# Nanobody design against snake C-type lectin domain family 2 member B-like

Target sequence: MLENRTKEEAALWQWKILTLTEIFRDLQIGKVLNCSICKIQWMQLSKKCYFFRNREMNWYSSQAFCQEENADLMVVTSKEEMQFLKFHASMQYYLDPKRYQYDKFWIGLAYDIVERRWLWIDGTAFKPSRYGALGDHGCAYVQNESLRSQPCGDVAKSICETTVQFGWSI

Starting nanobody, numbered sequentially like the target: EVQLQASGGGLVQPGGSLRLSCAASGIFMLIADMSWYRQAPGKQREVVATIAGDGSTNYQDSVEGRFTISRDMAKNTVYLQMNSLKPEDTAVYFCNAKKFTRNREEYWGQGTQVTVSS

Here is the predicted structure of the unmutated complex.
């Protein structure tokens, strides 16, 4: 157990050394750096970065915060992303023992009263057959493993997403 | 395709009123800031009033108390009620939509002329 932890630490340091060596070599020859990592405290899935924000705000203020970070409220485009979202939302509970419930996290999904359907903020339509039905008004959030809705003026935590940027964090 | 159609301009006497309408299509107003801008001859285009996705409003100082921006979400339409009009309000008025996303796509309608003169 202690030996396994030491081996993992050594492998991590070896990876860091190799990565830094490649970066220094590339700088010497003028090569453009290609570092595809997320900001500190942001989690990565594939080519996207996600931030689970603890502060509770209404849906609009949550999107405004994400924009300040050059991001948007999360848009789920795949089954893998939905699983990632539900997993991490289920791990973000009981932060306030007075509540005895999982935290709510706003996502970039809201009801369009003109089209009478749910739309992601990127303009794509929500597919109830894939993710379950929502009501007919409000904004969507994840709580535990469930996708739910409430009035957009109510408060929840939020999830921001953005694309991994080259040269970030070095 | 996003389209914004402004209407309701015209000629009115000082102290009169007009109501501008901006019919929108192809845009989800919940995720858009809708604004009225105006441009007088020889001047830069300036924001007059904004209604955000959450329904909150903001006004230029010179029109606050006289102009009211509002929207009808079911009709996807934004209005500007202009009361106590002054000759200084004479301008071409434009409807604007900014998507409330990081790409910050912006769309403009055709202008509608408002003329305040005796």
């Amino acid at each position: 157990m202690l030996e396994n932890r030491t081996k993992e630490e050594a492998a991590l340091w070896q990876w860091k050394i190799l990565t830094l060596t490649e970066i220094f070599r590339d700088l010497q020859i003028g090569k453009v750096l290609n570092c595809s990592i997320c900001k500190i405290q942001w989690m990565q899935l594939s080519k996207k970065c996600y931030f689970f924000r603890n502060r509770e705000m209404n849906w609009y203020s949550s999107q405004a915060f994400c924009q300040e970070e050059n991001a948007d409220l999360m848009v789920v485009t795949s089954k893998e992303e939905m699983q990632f979202l539900k997993f991490h939302a289920s791990m973000q509970y009981y932060l306030d023992p007075k509540r005895y419930q999982y935290d709510k996290f706003w996502i970039g999904l809201a009801y369009d009263i003109v089209e009478r359907r749910w739309l992601w903020i990127d303009g794509t339509a929500f597919k109830p057959s894939r993710y379950g039905a929502l009501g007919d008004h409000g904004c969507a959030y994840v709580q535990n493993e469930s996708l739910r809705s409430q009035p957009c003026g109510d408060v929840a935590k939020s999830i921001c997403e953005t694309t991994v940027q080259f040269g970030w964090s070095i | 395709e996003v389209q914004l159609q402004a209407s309701g301009g015209g000629l009115v006497q000082p102290g009169g009123s007009l109501r501008l309408s901006c019919a929108a299509s192809g845009i989800f107003m919940l995720i858009a800031d809708m604004s009225w801008y105006r441009q007088a001859p020889g001047k830069q285009r300036e924001v007059v009033a904004t209604i955000a996705g959450d329904g909150s409003t903001n006004y230029q100082d010179s029109v606050e108390g006289r102009f009211t921006i509002s929207r009808d979400m079911a009709k996807n339409t934004v209005y500007l009620q202009m009361n106590s009009l002054k000759p200084e309000d004479t301008a071409v008025y434009f409807c604007n939509a900014k998507k409330f996303t990081r790409n910050r796509e912006e769309y403009w309608g055709q202008g509608t002329q408002v003329t305040v003169s005796s």

All structures and binding outcomes here are computed predictions, not laboratory measurements.

## G53→Q + F100→A

Problem: Binder G53 in CDR2 grazes target Y60. F100 in CDR3 rests against target Y60, Q63, A64 and Q67, its backbone hydrogen-bonding to Q63. What happens when one grows and the other shrinks?

Solution: The pair is predicted to be tolerated, and the start remains the baseline. Q53 leans on target Y60 and hydrogen-bonds to its backbone, while A100 makes backbone hydrogen bonds to target Q63 and Q67. These gains may offset the lost ring.

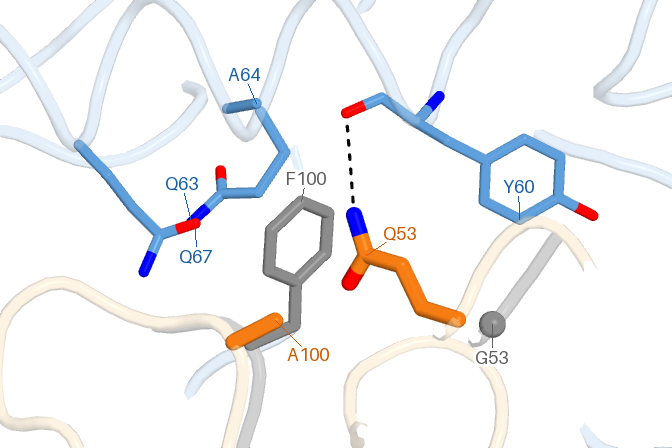
F100→A and G53→Q near target Y60, Q63, A64 and Q67, with old side chains gray, new ones orange and target residues blue. Each close-up shows one of several predicted models, with close polar atoms joined by dashes; the text goes by what most predictions agree on, which may be fewer bonds.

## G53→D + T101→K

Problem: Binder G53 skims target Y60, while T101 in CDR3 touches target I121 and hydrogen-bonds through its backbone to Q67. How do charges fare here?

Solution: Predicted binding diminishes sharply, so the baseline stands. No reliable binding mode emerges, leaving the cause unresolved.

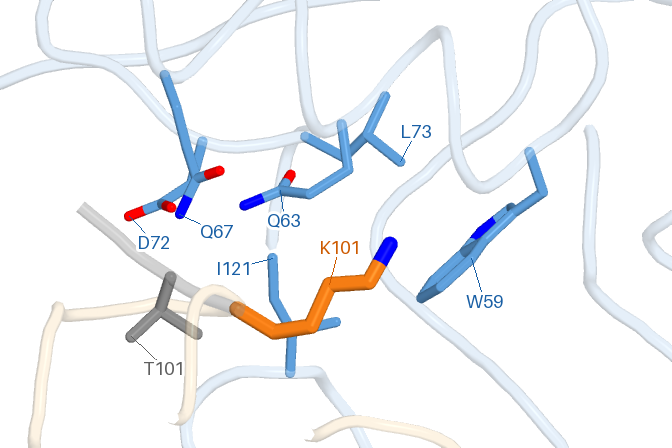
T101→K, overlaid on the baseline's pose, near target Q63, Q67, D72 and I121.

## F28→H + D54→E

Problem: Binder F28 in CDR1 lies against target A110, Y111, D112 and L119, and D54 in CDR2 against target Y60. What do a more polar ring and a longer acid do?

Solution: They are predicted to be severely damaging and are dropped. The complex is too uncertain to implicate either change.

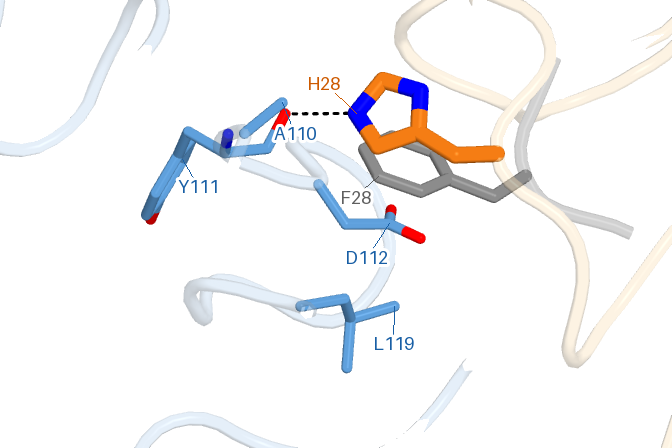
F28→H near target A110, Y111, D112 and L119.

## D54→S + F100→Y

Problem: Binder D54 and F100 both touch target Y60. What follows from removing the charge and adding a hydroxyl to the ring?

Solution: This candidate is predicted to diminish binding greatly and is discarded. Its placement is uncertain, though the hydroxyl might crowd the target helix.

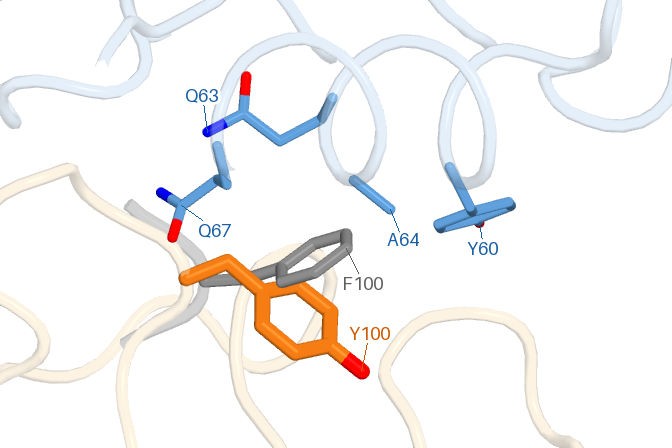
F100→Y near target Y60, Q63, A64 and Q67.

## I31→V + F100→Y

Problem: Binder I31 in CDR1 contacts target W59 and I121, and F100 covers the helix around target Q63. How does trimming I31 combine with tyrosine?

Solution: The prediction is heavy damage, with no dependable pose, and the baseline stays. Tyrosine at 100 is a shared suspect with the previous candidate, but is never tested alone.

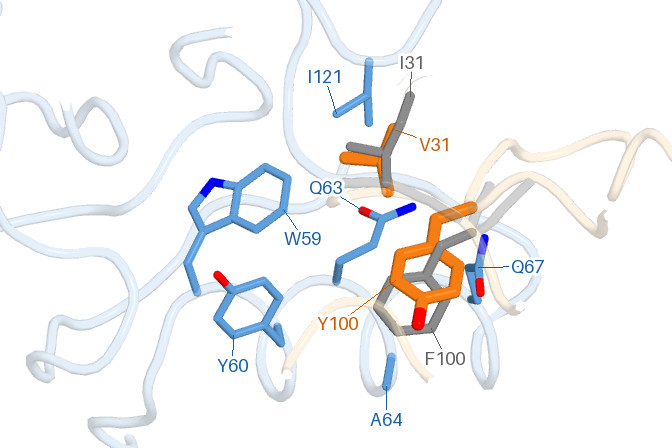
F100→Y and I31→V near target W59, Y60, Q63, Q67 and I121.

## K99→Q + F100→N

Problem: Binder K99 in CDR3 has no lasting contact, while F100 spans target Y60 to Q67. What do two neutral amides bring?

Solution: They are predicted to boost binding and enter the baseline. Q99 brushes target Q67, and the N100 backbone hydrogen-bonds to target Q63 and Q67. A compact polar residue may suit these glutamines, though alanine makes the same bonds and Q99 could contribute.

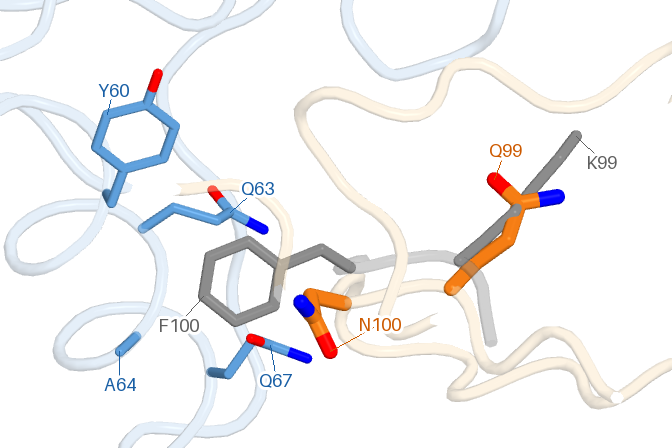
F100→N and K99→Q near target Y60, Q63, A64 and Q67.

## F28→Y + I31→L

Problem: Binder F28 occupies the target's A110–L119 patch, and I31 meets target W59 and I121. How do close chemical relatives perform?

Solution: Predicted binding falls steeply, and neither is kept. No trustworthy structure explains why, although leucine's different branching might fit poorly.

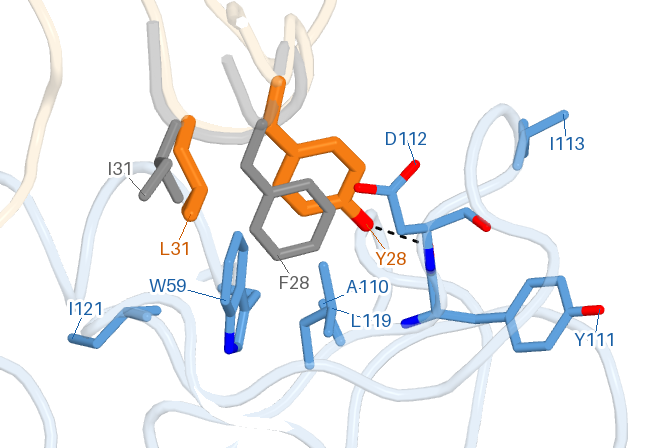
F28→Y and I31→L near target W59, A110, Y111, L119 and I121.

## F28→R + T101→Y

Problem: Binder F28 adjoins target D112 and L119, and the T101 backbone bonds to target Q67. What if 28 gains a charge and 101 a ring?

Solution: Predicted binding is essentially unchanged, as is the baseline. R28 forms a salt bridge with target D112 and hydrogen-bonds to the W120 backbone. Y101 meets target D72, I121 and D122. Binder R104 gains contact with target Q67, but binder R102 loses its packing against target N70, A71 and D72. Gains and losses plausibly cancel.

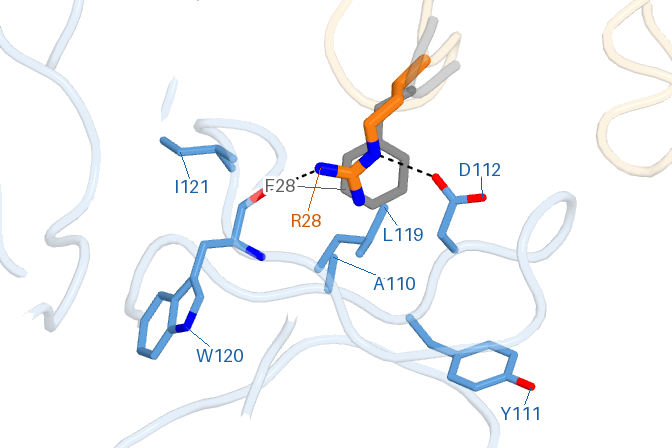
F28→R near target A110, D112, L119 and W120.

## T101→K + R102→L

Problem: Binder T101 bonds to target Q67. R102 in CDR3 lies along target N70–D72, with a salt bridge and backbone bond to D72 and hydrogen bonds to E161 and T162. What does shifting the positive charge do?

Solution: It is predicted to be damaging and is not adopted. K101 makes only glancing contacts. L102 retains target N70, A71 and the D72 backbone bond, but loses the side-chain polar interactions. Leucine may suit this polar loop poorly.

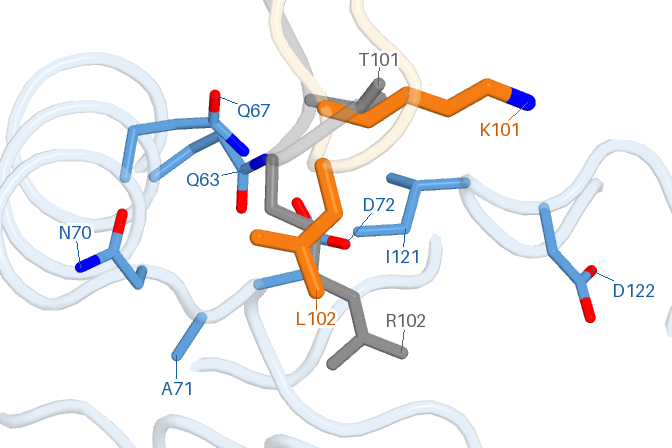
R102→L and T101→K near target Q67, N70, A71, D72 and D122.

## T101→Y + R104→L

Problem: Binder T101 and R104, both in CDR3, hydrogen-bond to target Q67. How do more hydrophobic replacements fare?

Solution: They are predicted to diminish binding, so the baseline holds. Y101 again meets target D72, I121 and D122, and binder R102 again loses its loop packing. L104 makes no lasting contact, so this time there may be too little compensation.

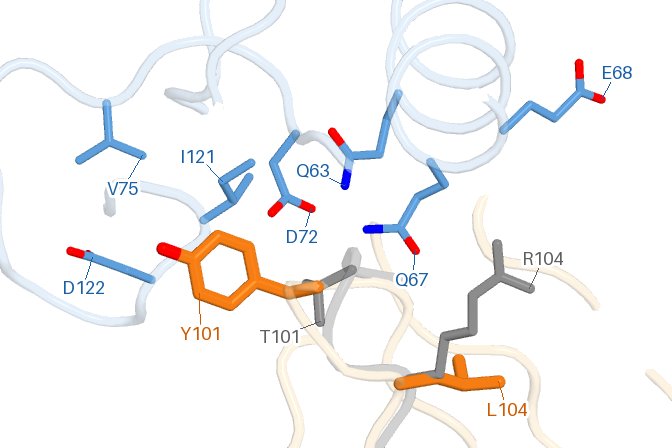
T101→Y and R104→L near target Q67, D72, I121 and D122.

## N58→K + N103→R

Problem: Neither binder N58 in CDR2 nor N103 in CDR3 consistently touches the target. Does positive charge here matter?

Solution: The pair is predicted to be advantageous and joins the baseline. Neither new residue holds a contact, so contacts do not explain the gain. Long-range electrostatics or loop shape might.

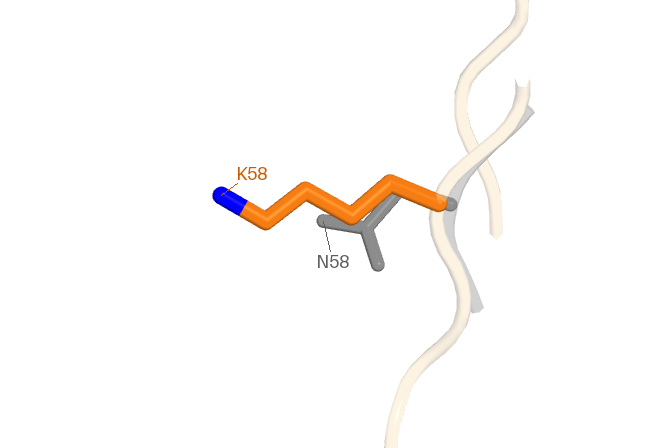
N58→K, with no target residue close enough to draw.

## D54→L + R102→H

Problem: Binder D54 touches target Y60, and R102 pairs with target D72. What happens when both lose their charges?

Solution: A large loss of binding is predicted, and the candidate is set aside without a credible pose. Every replacement of D54 so far accompanies such a loss, hinting that aspartate matters, though each has a partner change.

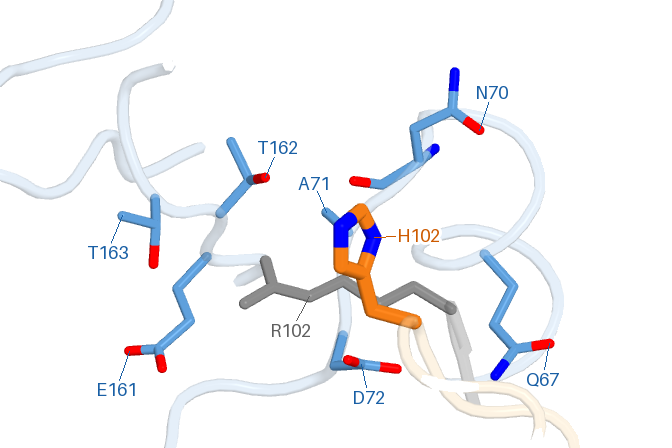
R102→H near target N70, A71, D72 and T162.

## L30→K + N100→M

Problem: Binder L30 in CDR1 leans on target Y60, and the N100 backbone bonds to target Q63. What do longer, flexible side chains offer?

Solution: Together they are predicted to be tolerated, without displacing the baseline. K30 exchanges Y60 for hydrogen bonds to the backbones of target Y111 and G138, while the M100 backbone bonds to target Q63 and Q67. The trade appears even.

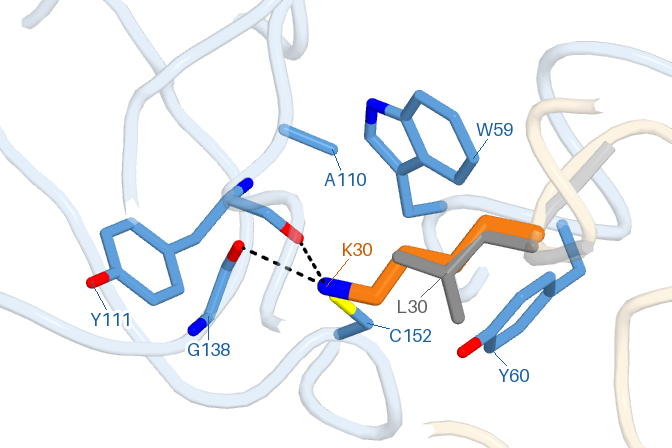
L30→K near target Y60, Y111 and G138.

## L30→K + N100→L

Problem: Binder L30 again starts against target Y60, and N100 beside target Q63. Does leucine behave like methionine?

Solution: This version is predicted to diminish binding and is dropped. K30 makes the same hydrogen bonds and also touches target Y60. L100 bonds only to target Q63, and binder R102 loses its packing against target N70. Only position 100 differs from the previous candidate, so branched leucine probably fits less well than flexible methionine.

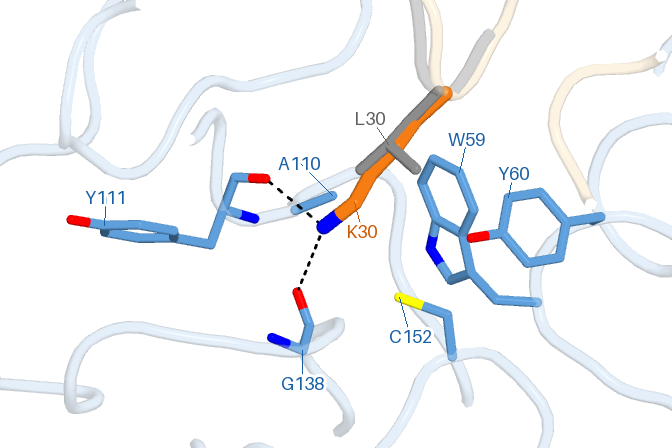
L30→K near target W59, Y60, Y111 and G138.

## F28→Y + L30→M

Problem: Binder F28 contacts target A110, Y111, D112 and L119, and L30 contacts target Y60. What does extending both do?

Solution: The predicted effect is damaging, and the baseline remains. Y28 hydrogen-bonds to the target A110 backbone and touches D112 and I121, but leaves Y111 and L119. M30 reaches target W59, Y60 and A110, and binder R104 settles against target Q67. The new contacts may not repay the ring's shift.

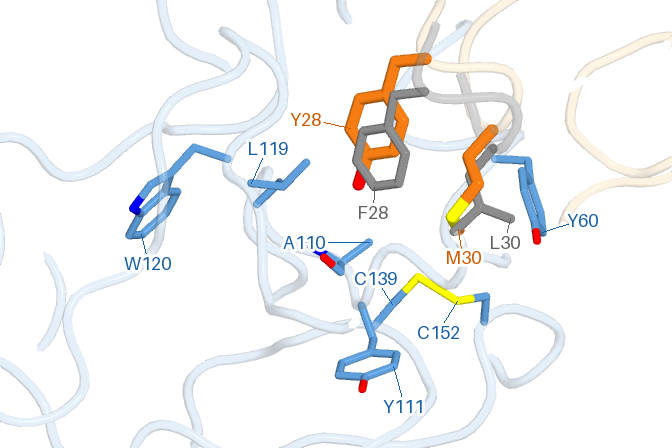
F28→Y and L30→M near target Y60, A110, Y111 and L119.

## L30→V + R102→Q

Problem: Binder L30 touches target Y60, while R102 lines target N70–D72 and forms a salt bridge with D72. How do shorter, neutral residues fare?

Solution: They are predicted to boost binding and become the baseline. V30 touches target W59, and binder I31 gains target Q63. Q102 keeps the loop packing and D72 backbone bond without the salt bridge. Binder T101 and R104 lose their bonds to target Q67. A snugger CDR1 may outweigh these losses, but neither change is isolated.

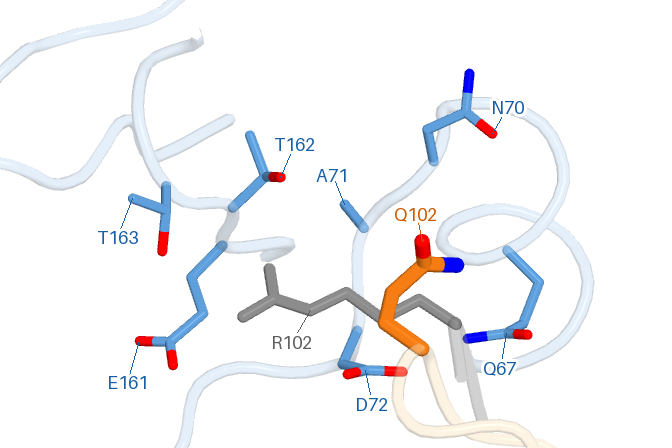
R102→Q near target N70, A71, D72 and T162.

## What the predictions favor

The best design carries L30→V + N58→K + K99→Q + F100→N + R102→Q + N103→R. It has a confidently modelled interface and is predicted to bind far better than the start.

Final sequence: EVQLQASGGGLVQPGGSLRLSCAASGIFMVIADMSWYRQAPGKQREVVATIAGDGSTKYQDSVEGRFTISRDMAKNTVYLQMNSLKPEDTAVYFCNAKQNTQRREEYWGQGTQVTVSS

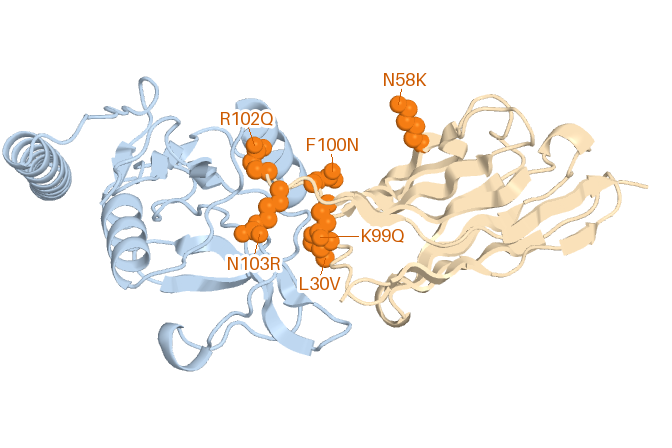
The final complex, with the target pale blue, the binder pale orange and changed side chains as orange spheres.

The predictions favor a hydrophobic CDR1: F28 against target A110, Y111, D112 and L119, small V30 against W59, and I31 against W59, Q63 and I121. Binder D54 stays beside target Y60, and framework N76 beside target V114.

In CDR3 they favor neutral amides, with N100 bonding through its backbone to target Q63 and Q102 lining target N70–D72. A salt bridge there appears dispensable. Q99, K58 and R103 accompany predicted gains without firm contacts.

Since all changes come in pairs, the cautions are provisional. The predictions disfavor replacing binder I31 or D54, histidine or tyrosine at 28, tyrosine or leucine at 100, lysine at 101, and leucine or histidine at 102.